Reshaping a minibinder against a LOB domain-containing protein

The starting design is an 85-residue minibinder whose two helices, joined by a short loop, lie along a helical surface of a LOB domain-containing protein from Euphyllophyta. All structures and binding changes here are computed by a model, not measured.

Target sequence: MASSYSNYINSPCAACKFLRRRCTSDCVFAPYFPPDEPTKFANVHRIFGASNVSKILHEVAPHQREDTVNSLAYEAEARLNDPVYGCVGAISVLQRQVLKLQRELEETNADLMRYASSLGGEMTSNYGGQRG

Starting binder sequence: MDLLEKQKEKQKKFAEVLEEFKEPVKQFEFLIKILEKHDDLSGMAEGYKEEFEFFEESIEKYEKKKDPYDDELEKLEKKIKKRKQ

A model of the two together, with the target as the first chain:
């Protein structure tokens, strides 16, 4: 690679700075990879490749591009932290929390129903109402 | 009373964590849709689809169990408050 342009005339986006190329006004990366977040592009590039990201961004509708970049960046960071499972690993951690709280809630509900049964036994002689 | 307050706190926490779980599952589906359209990445997408379907089925089950005893708990709350007064 030629030792070429060593300074950027404008503040190039993080992608163009990383790729060592001129950042033009129609750069597809520029709106989503600002120069103050260099790790974001580095992660996405490492996991998916710049050419794949460019293809994806050109194919999705412009109004979906920010969500698209955020999804790719999330997975890229997750795979750097967990190369085998990526974001599935992180989602599974949250699922375990949900399951734990579900079990705790069911235990508490069972305790309440047992307490209600003890109260009903003590008060049955005075109460003749209907029950649902 | 302590049990009724504990139930309400746990129900609130469960609902909060369930919403925290649902958001990344939605983003995971979006990611799968993006990846499956691109030949170099479609293999990654295929690996994720089964896990996504499992997460979606799990969310449906959790939503159904969010308030399993709603009518009975309401009746119990009224009975407990009456006895405390």
């Amino acid at each position: 690679m030629a030792s070429s342009y060593s300074n950027y005339i404008n503040s190039p986006c993080a992608a163009c700075k990383f790729l060592r190329r001129r950042c033009t006004s129609d750069c597809v990366f520029a709106p989503y990879f600002p120069p103050d977040e260099p790790t974001k592009f580095a992660n996405v590039h490492r996991i998916f490749g710049a050419s794949n990201v460019s293809k994806i961004l050109h194919e999705v509708a412009p109004h979906q591009r920010e969500d698209t970049v955020n999804s790719l960046a999330y997975e890229a960071e997750a795979r750097l932290n967990d190369p085998v499972y990526g974001c599935v690993g992180a989602i599974s951690v949250l699922q375990r929390q949900v399951l734990k709280l579900q079990r705790e809630l069911e235990e508490t509900n069972a305790d309440l129903m047992r307490y209600a049964s003890s109260l009903g036994g003590e008060m049955t002689s005075n109460y003749g109402g209907q029950r649902g | 009373m302590d049990l009724l307050e504990k139930q309400k706190e746990k129900q609130k926490k469960f609902a909060e964590v369930l919403e925290e779980f649902k958001e990344p599952v939605k983003q995971f589906e979006f990611l799968i849709k993006i990846l499956e359209k691109h030949d170099d990445l479609s293999g990654m997408a295929e690996g994720y689809k089964e896990e996504f379907e499992f997460f979606e089925e799990s969310i449906e089950k959790y939503e159904k169990k969010k308030d399993p005893y709603d009518d009975e708990l309401e009746k119990l709350e009224k009975k407990i408050k009456k006895r405390k007064q």

At one end, the binder's Leu3, Leu4 and Leu76 gather around target Leu112. In the middle, binder Phe14, Phe21, Phe55 and Tyr62 cover a largely hydrophobic strip from target Val88 to Leu105. Near the loop, binder Leu35, Leu41 and Met44 meet target Phe48. Each variant is compared with the template, the best design so far, which is initially this one.

F21M+F28W+Y69W is predicted to diminish binding sharply. In the first helix, binder Phe21 rests against target Ile91, Leu94, Gln95 and Val98, whereas methionine reaches only Leu94 and Val98. Binder Trp28 keeps the old contacts, and position 69 shifts from target Asn109 to Leu105. A flexible chain may cover the strip less well than a flat ring, though simultaneous replacements obscure the cause.

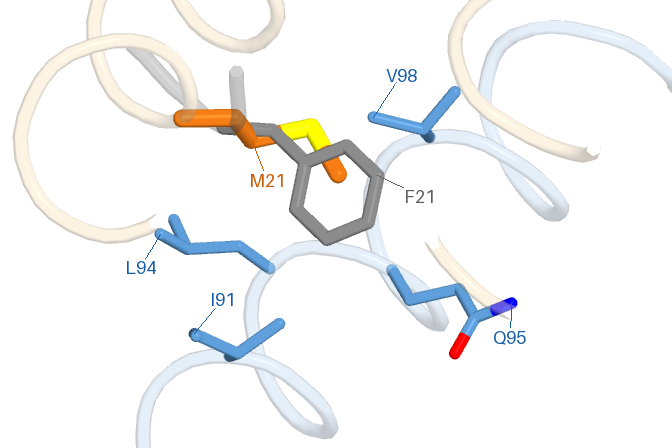
F21M beside target Ile91, Leu94, Gln95 and Val98, with the old side chain gray, the new one orange and target residues blue. Each close-up shows one of several predicted models, with close polar atoms joined by dashes; some don't hold up in repeat predictions, and the text doesn't count them.

With E20D+F21Y+F28V, the modelled interaction gets much weaker. Binder Tyr21 hydrogen-bonds to the target backbone at Leu94 and Gln95 but leaves Ile91, while the replacements at 20 and 28 keep their partners. Burying a hydroxyl means stripping away its water, a cost that the new bonds may not repay.

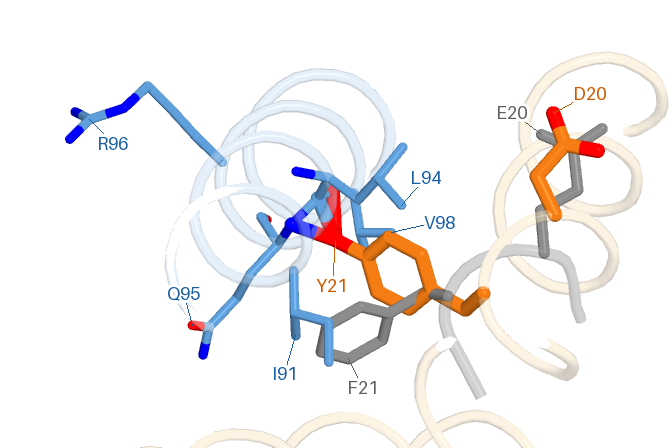
F21Y and E20D with target Ile91, Leu94, Gln95 and Val98.

Predicted affinity decreases with L3F+F21W+F55W+K66F. Binder Trp21 retains only target Leu94, and Trp55 in the second helix only target Ile91. Contacts at binder positions 3 and 66 are unchanged. The larger rings touch less of the target, suggesting that shape matters more here than bulk.

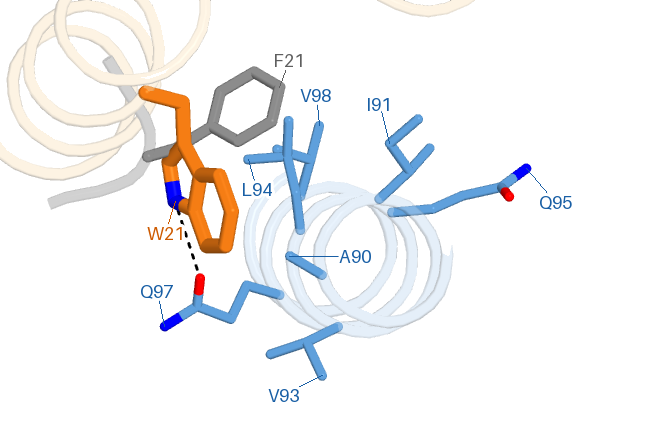
F21W among target Ile91, Leu94, Gln95 and Val98.

L4R+F21H+Y62W brings a large decrease in predicted affinity. Binder Arg4 still lies against target Leu112, but the smaller, more polar ring at 21 holds only target Leu94. Binder Trp62 sits by target Gln102 and Leu105, away from Gln95, Val98 and Leu99. Both helices thus give up central packing, a plausible source of the decline.

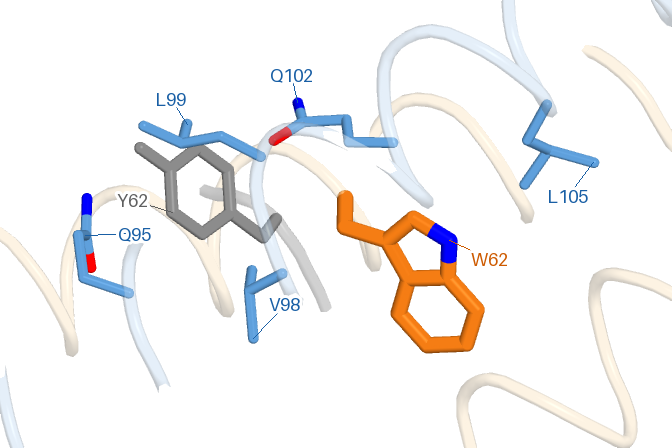
Y62W with target Gln95, Val98, Leu99, Gln102 and Leu105.

For Q7M+L18Y+L31F+K75E, the modelled interaction gets weaker. Binder Met7 keeps the glutamine's packing without its hydrogen bond to target Asn109, and positions 18 and 75 remain peripheral. Binder Phe31 leaves target Ser71 for Phe48 and Leu72, while binder Leu35 loses touch with that same Phe48. The new ring may be displacing a neighbor.

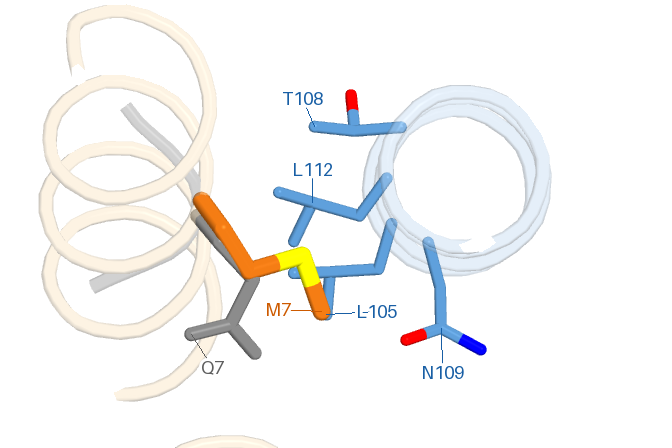
Q7M beside target Leu105, Thr108, Asn109 and Leu112.

K13D+L31D+L35K+Y62L is expected to diminish binding greatly. The model cannot place this variant reliably, so its contacts are unknown. In the template, binder Leu31 meets target Glu75 and binder Leu35 meets target Phe48. An acid beside an acid and a charge against a hydrophobic ring could both be costly.

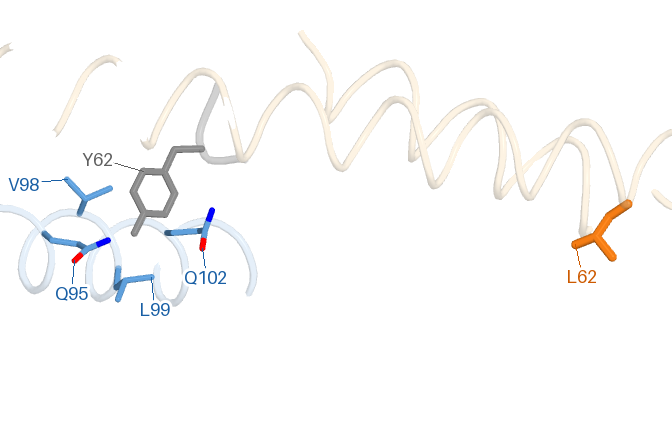
Y62L, overlaid on the template's pose, with target Gln95, Val98, Leu99 and Gln102.

Predicted affinity falls steeply with L3D+V17I+F21Y+H38R. Again, no dependable bound arrangement emerges. The variant puts a charge where binder Leu3 met target Asp111, Leu112 and Tyr115, and adds a hydroxyl to binder Phe21, but blaming either is conjecture.

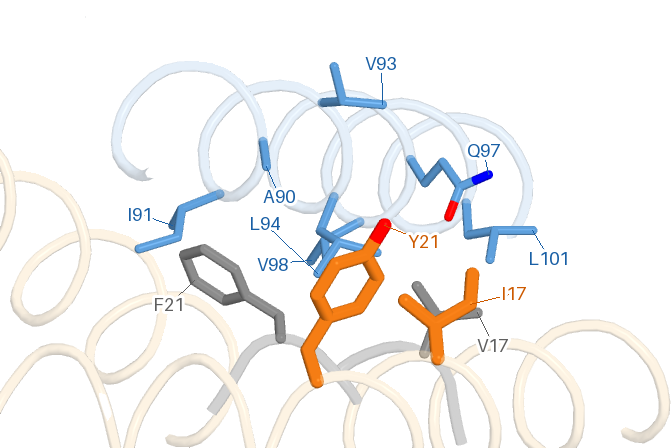
F21Y and V17I, superimposed on the template's pose, near target Ile91, Leu94, Val98 and Leu101.

F14Y+F55T+S58Y makes the modelled interaction far weaker. Binder Tyr14 loses target Gln102, and the small Thr55 keeps target Ile91 but not Val88 or Gln95. At binder position 58, a hydrogen bond to target Gln95 gives way to packing against Gln95 and Leu99. That added ring apparently cannot compensate for the losses around it.

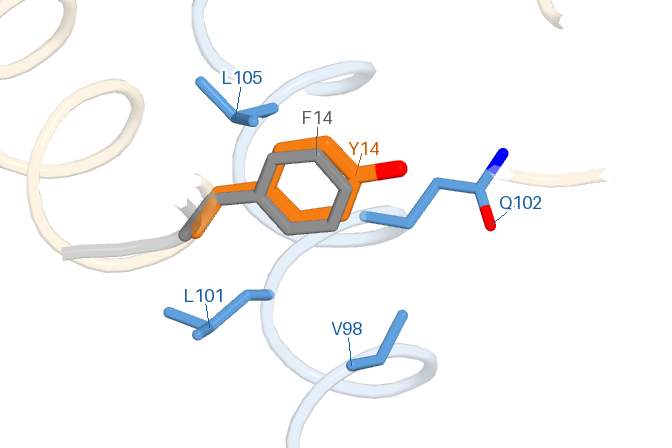
F14Y facing target Val98, Leu101, Gln102 and Leu105.

F14L+L35E+K66V+I80V is predicted to diminish binding. Binder Leu14 no longer reaches target Gln102, Val80 lets go of target Tyr115 and Leu119, and Val66 sits clear of the interface. Binder Glu35 trades packing against target Phe48 for a salt bridge with Arg79. The charge pair may be worth less than the hydrophobic contact surrendered.

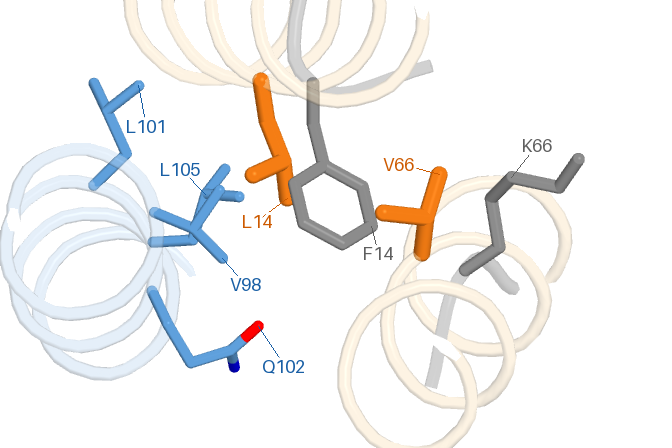
F14L and K66V with target Val98, Leu101, Gln102 and Leu105.

With M1W+Y62H+I80N, predicted affinity decreases markedly. Binder His62 touches target Val98 and hydrogen-bonds to Gln102, but leaves Gln95 and Leu99. Binder Asn80 detaches from target Tyr115 and Leu119, and Trp1 finds no lasting partner. Positions 62 and 80 both seem to benefit from a larger nonpolar surface.

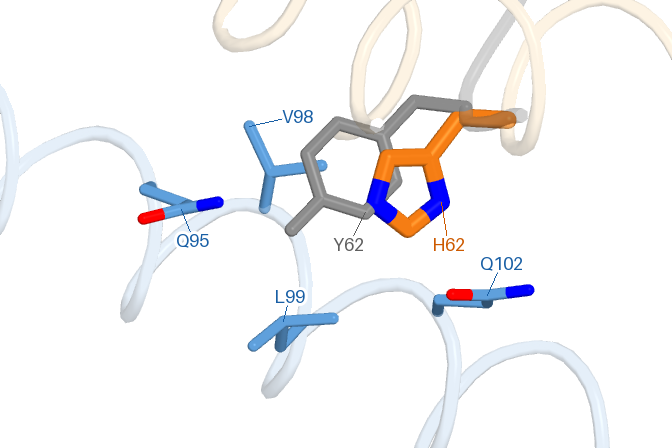
Y62H beside target Gln95, Val98, Leu99 and Gln102.

F30Y+F54S+L73T leaves predicted affinity essentially unchanged. Binder Tyr30 hydrogen-bonds to target Thr68 at the expense of some packing, and binder Ser54 bonds to target Gln95, while Thr73 loses target Leu112. Gains and losses may cancel, and the starting design remains the template.

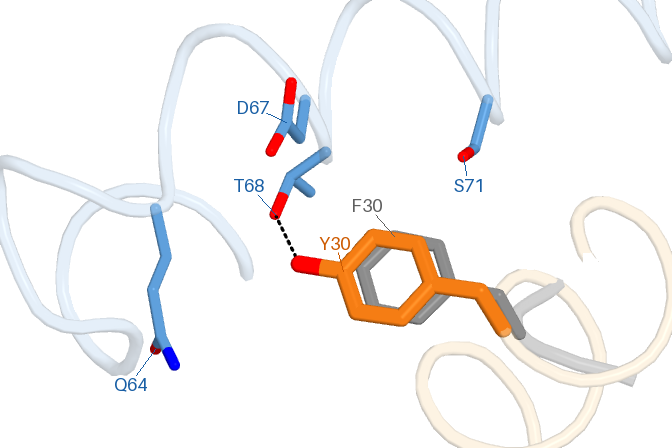
F30Y near target Gln64, Asp67, Thr68 and Ser71.

The modelled interaction gets weaker with Q7V+H38Y+Y48F. Binder Val7 lies against target Thr108, Asn109 and Leu112, and Tyr38 preserves the loop's hydrogen bond to target Glu59. The binder's new Phe48 stays beside target Glu75 and Arg79 but cannot hydrogen-bond to them. Depriving those charges of a hydroxyl partner is a likely cost.

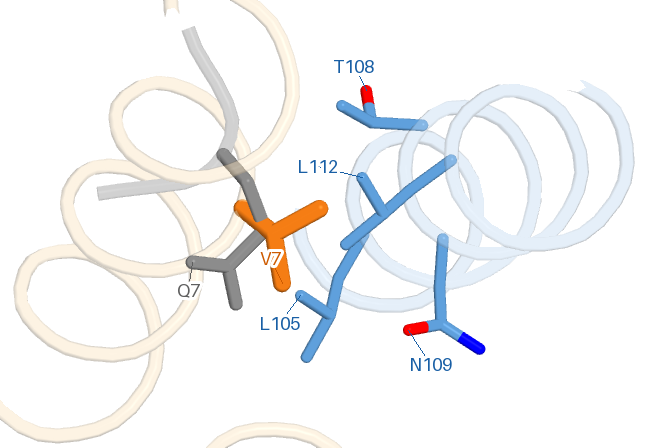
Q7V with target Leu105, Thr108, Asn109 and Leu112.

F14W+I34S+K66T+K75L decreases predicted affinity. Binder Trp14 keeps target Leu101 and Gln102 but loses Val98 and Leu105, and Ser34 only grazes target Ile56 and Thr68, which isoleucine covered. Binder positions 66 and 75 make no lasting contact. One side chain may be too large for its site and the other too small.

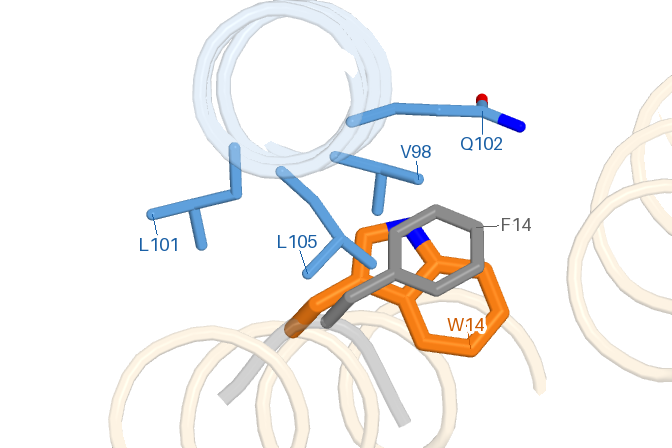
F14W alongside target Val98, Leu101, Gln102 and Leu105.

Q7V+H38Q+R83K is predicted to boost binding. Binder Val7 gives up target Leu105 and the hydrogen bond to Asn109, but sets a compact nonpolar group against Thr108, Asn109 and Leu112. Binder Gln38 keeps the bond to target Glu59, while Lys83 lacks arginine's salt bridge to target Glu122. These contacts do not readily explain the gain. Since Q7V also appears with H38Y+Y48F, the accompanying replacements evidently matter. This variant becomes the template, carrying all three forward.

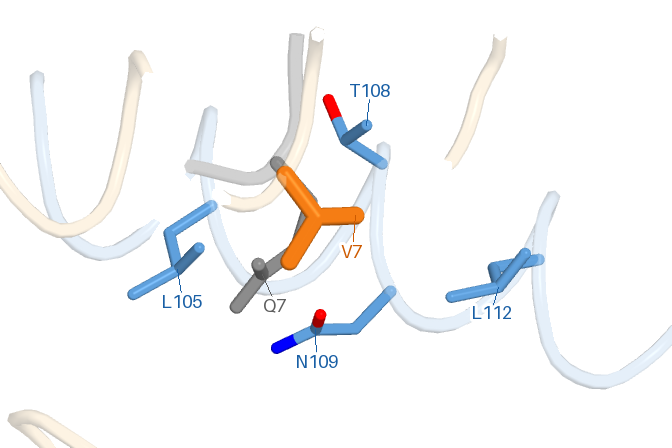
Q7V next to target Leu105, Thr108, Asn109 and Leu112.

On this template, L31F+D40H+K65E makes the modelled interaction much weaker. Binder Lys65 forms a salt bridge with target Glu106, and glutamate turns that pairing into a probable repulsion, despite bonding to target Gln102. Binder Phe31 again reaches target Phe48, and this time binder Leu41 loses it. Binder His40 merely brushes target Lys55.

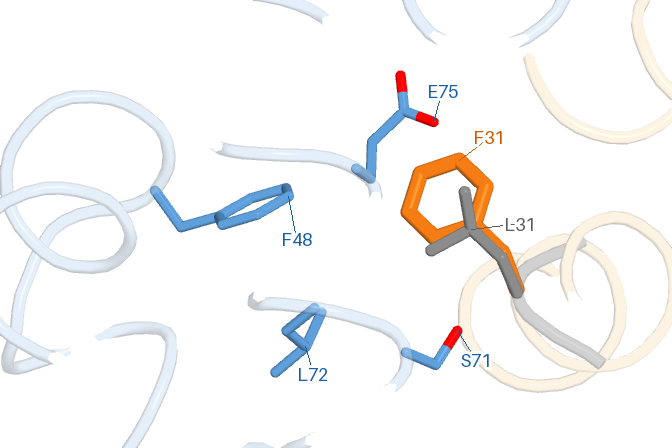
L31F among target Phe48, Ser71, Leu72 and Glu75.

Predicted affinity decreases with Y48L+K66F+L73K+L76A. Binder Leu48 lacks the hydrogen bonds to target Glu75 and Arg79 and scarcely reaches them, which again points to a role for the tyrosine. Binder Ala76 leaves target Leu112 and Ala116, joining binder Lys73 against target Met113, while Phe66 stays off the interface.

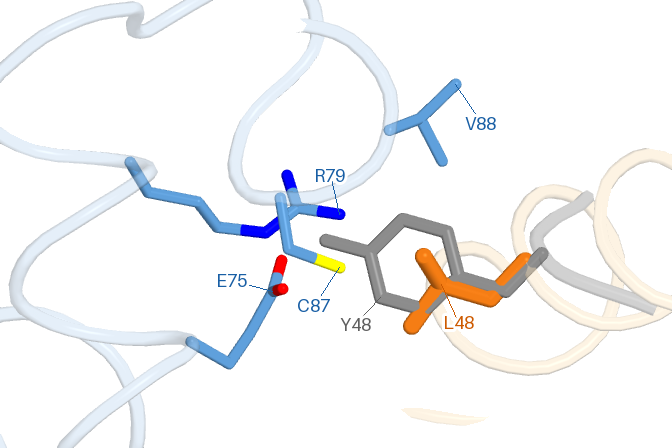
Y48L with target Glu75, Arg79, Cys87 and Val88.

V25L+Q27L+F28I+K83V is predicted to diminish binding substantially. Binder Leu27 gains packing against target Ser71 and Tyr74, Ile28 loses target Val88, and positions 25 and 83 contribute little contact before or after. Farther away, binder Tyr62 separates from target Gln95. The local changes hardly account for so large a drop, so a wider shift in fit may be involved.

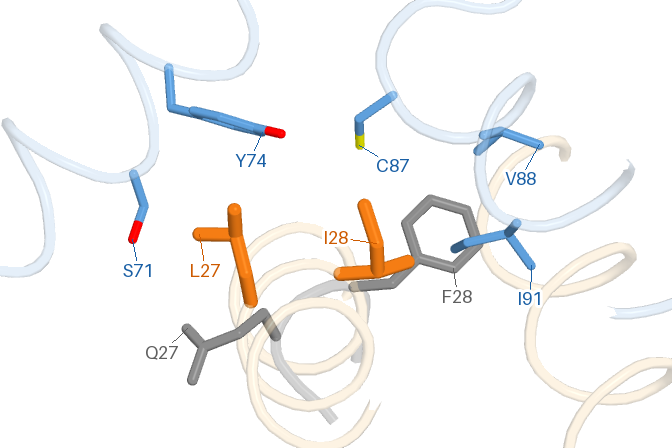
F28I and Q27L near target Ser71, Tyr74, Cys87, Val88 and Ile91.

With V17A+F28L+Y62W+K84L, predicted affinity increases. Binder Trp62 covers target Gln95, Val98 and Leu99, and hydrogen-bonds to Gln102 instead of Gln95. The smaller Ala17 and Leu28 retain only target Val98 and Ile91, respectively, and Leu84 stays clear. Binder Phe14, Phe54 and Phe55 pick up target Leu105, Gln95 and Ser92, in that order. Tryptophan sits differently than in L4R+F21H+Y62W, perhaps because binder Phe21 is intact and smaller side chains let the helices settle, but no replacement can be credited alone. All four are kept.

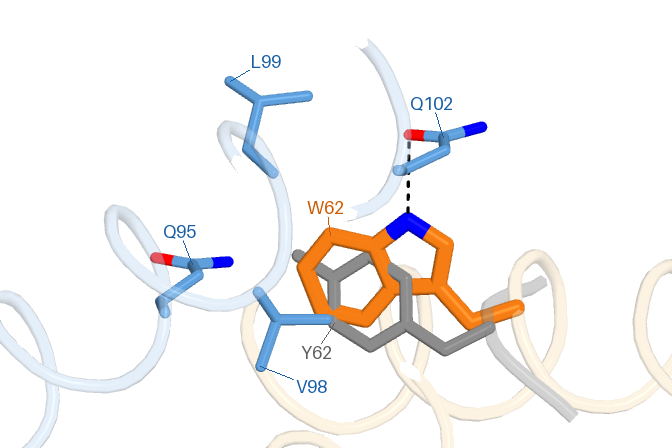
Y62W against target Gln95, Val98, Leu99 and Gln102.

The best design overall is therefore Q7V+V17A+F28L+H38Q+Y62W+R83K+K84L, with a confidently modelled interface and higher predicted affinity than the start.

Final binder sequence: MDLLEKVKEKQKKFAEALEEFKEPVKQLEFLIKILEKQDDLSGMAEGYKEEFEFFEESIEKWEKKKDPYDDELEKLEKKIKKKLQ

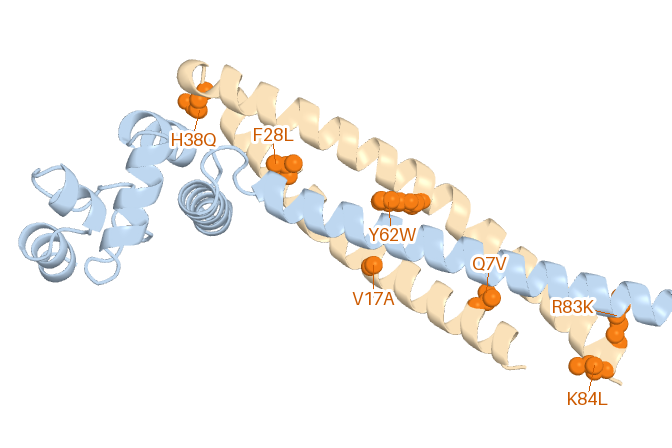
The final complex, with the target pale blue, the binder pale orange and side chains that differ from the start as orange spheres.

Because replacements always come in groups, lessons about single positions are inferences. The predictions favor a binder that covers the target's strip from Val88 to Leu105 with phenylalanines at 14, 21 and 55, plus a large aromatic at 62 that reaches target Gln95, Val98 and Leu99. Binder positions 7, 17 and 28 can be smaller and nonpolar in suitable combinations. Around this core, they favor aliphatic side chains at binder positions 31, 34, 35, 76 and 80, and matched partners for the target's charges: tyrosine at 48 for Glu75 and Arg79, a hydrogen-bond donor such as glutamine at 38 for Glu59, and lysine at 65 for Glu106.

The predictions argue against enlarging, shrinking or adding polarity to the central phenylalanines, crowding target Phe48 with a ring at binder position 31, exchanging the hydrophobic side chains at 31, 34, 35 or 80 for polar ones, and placing an acid opposite target Glu106.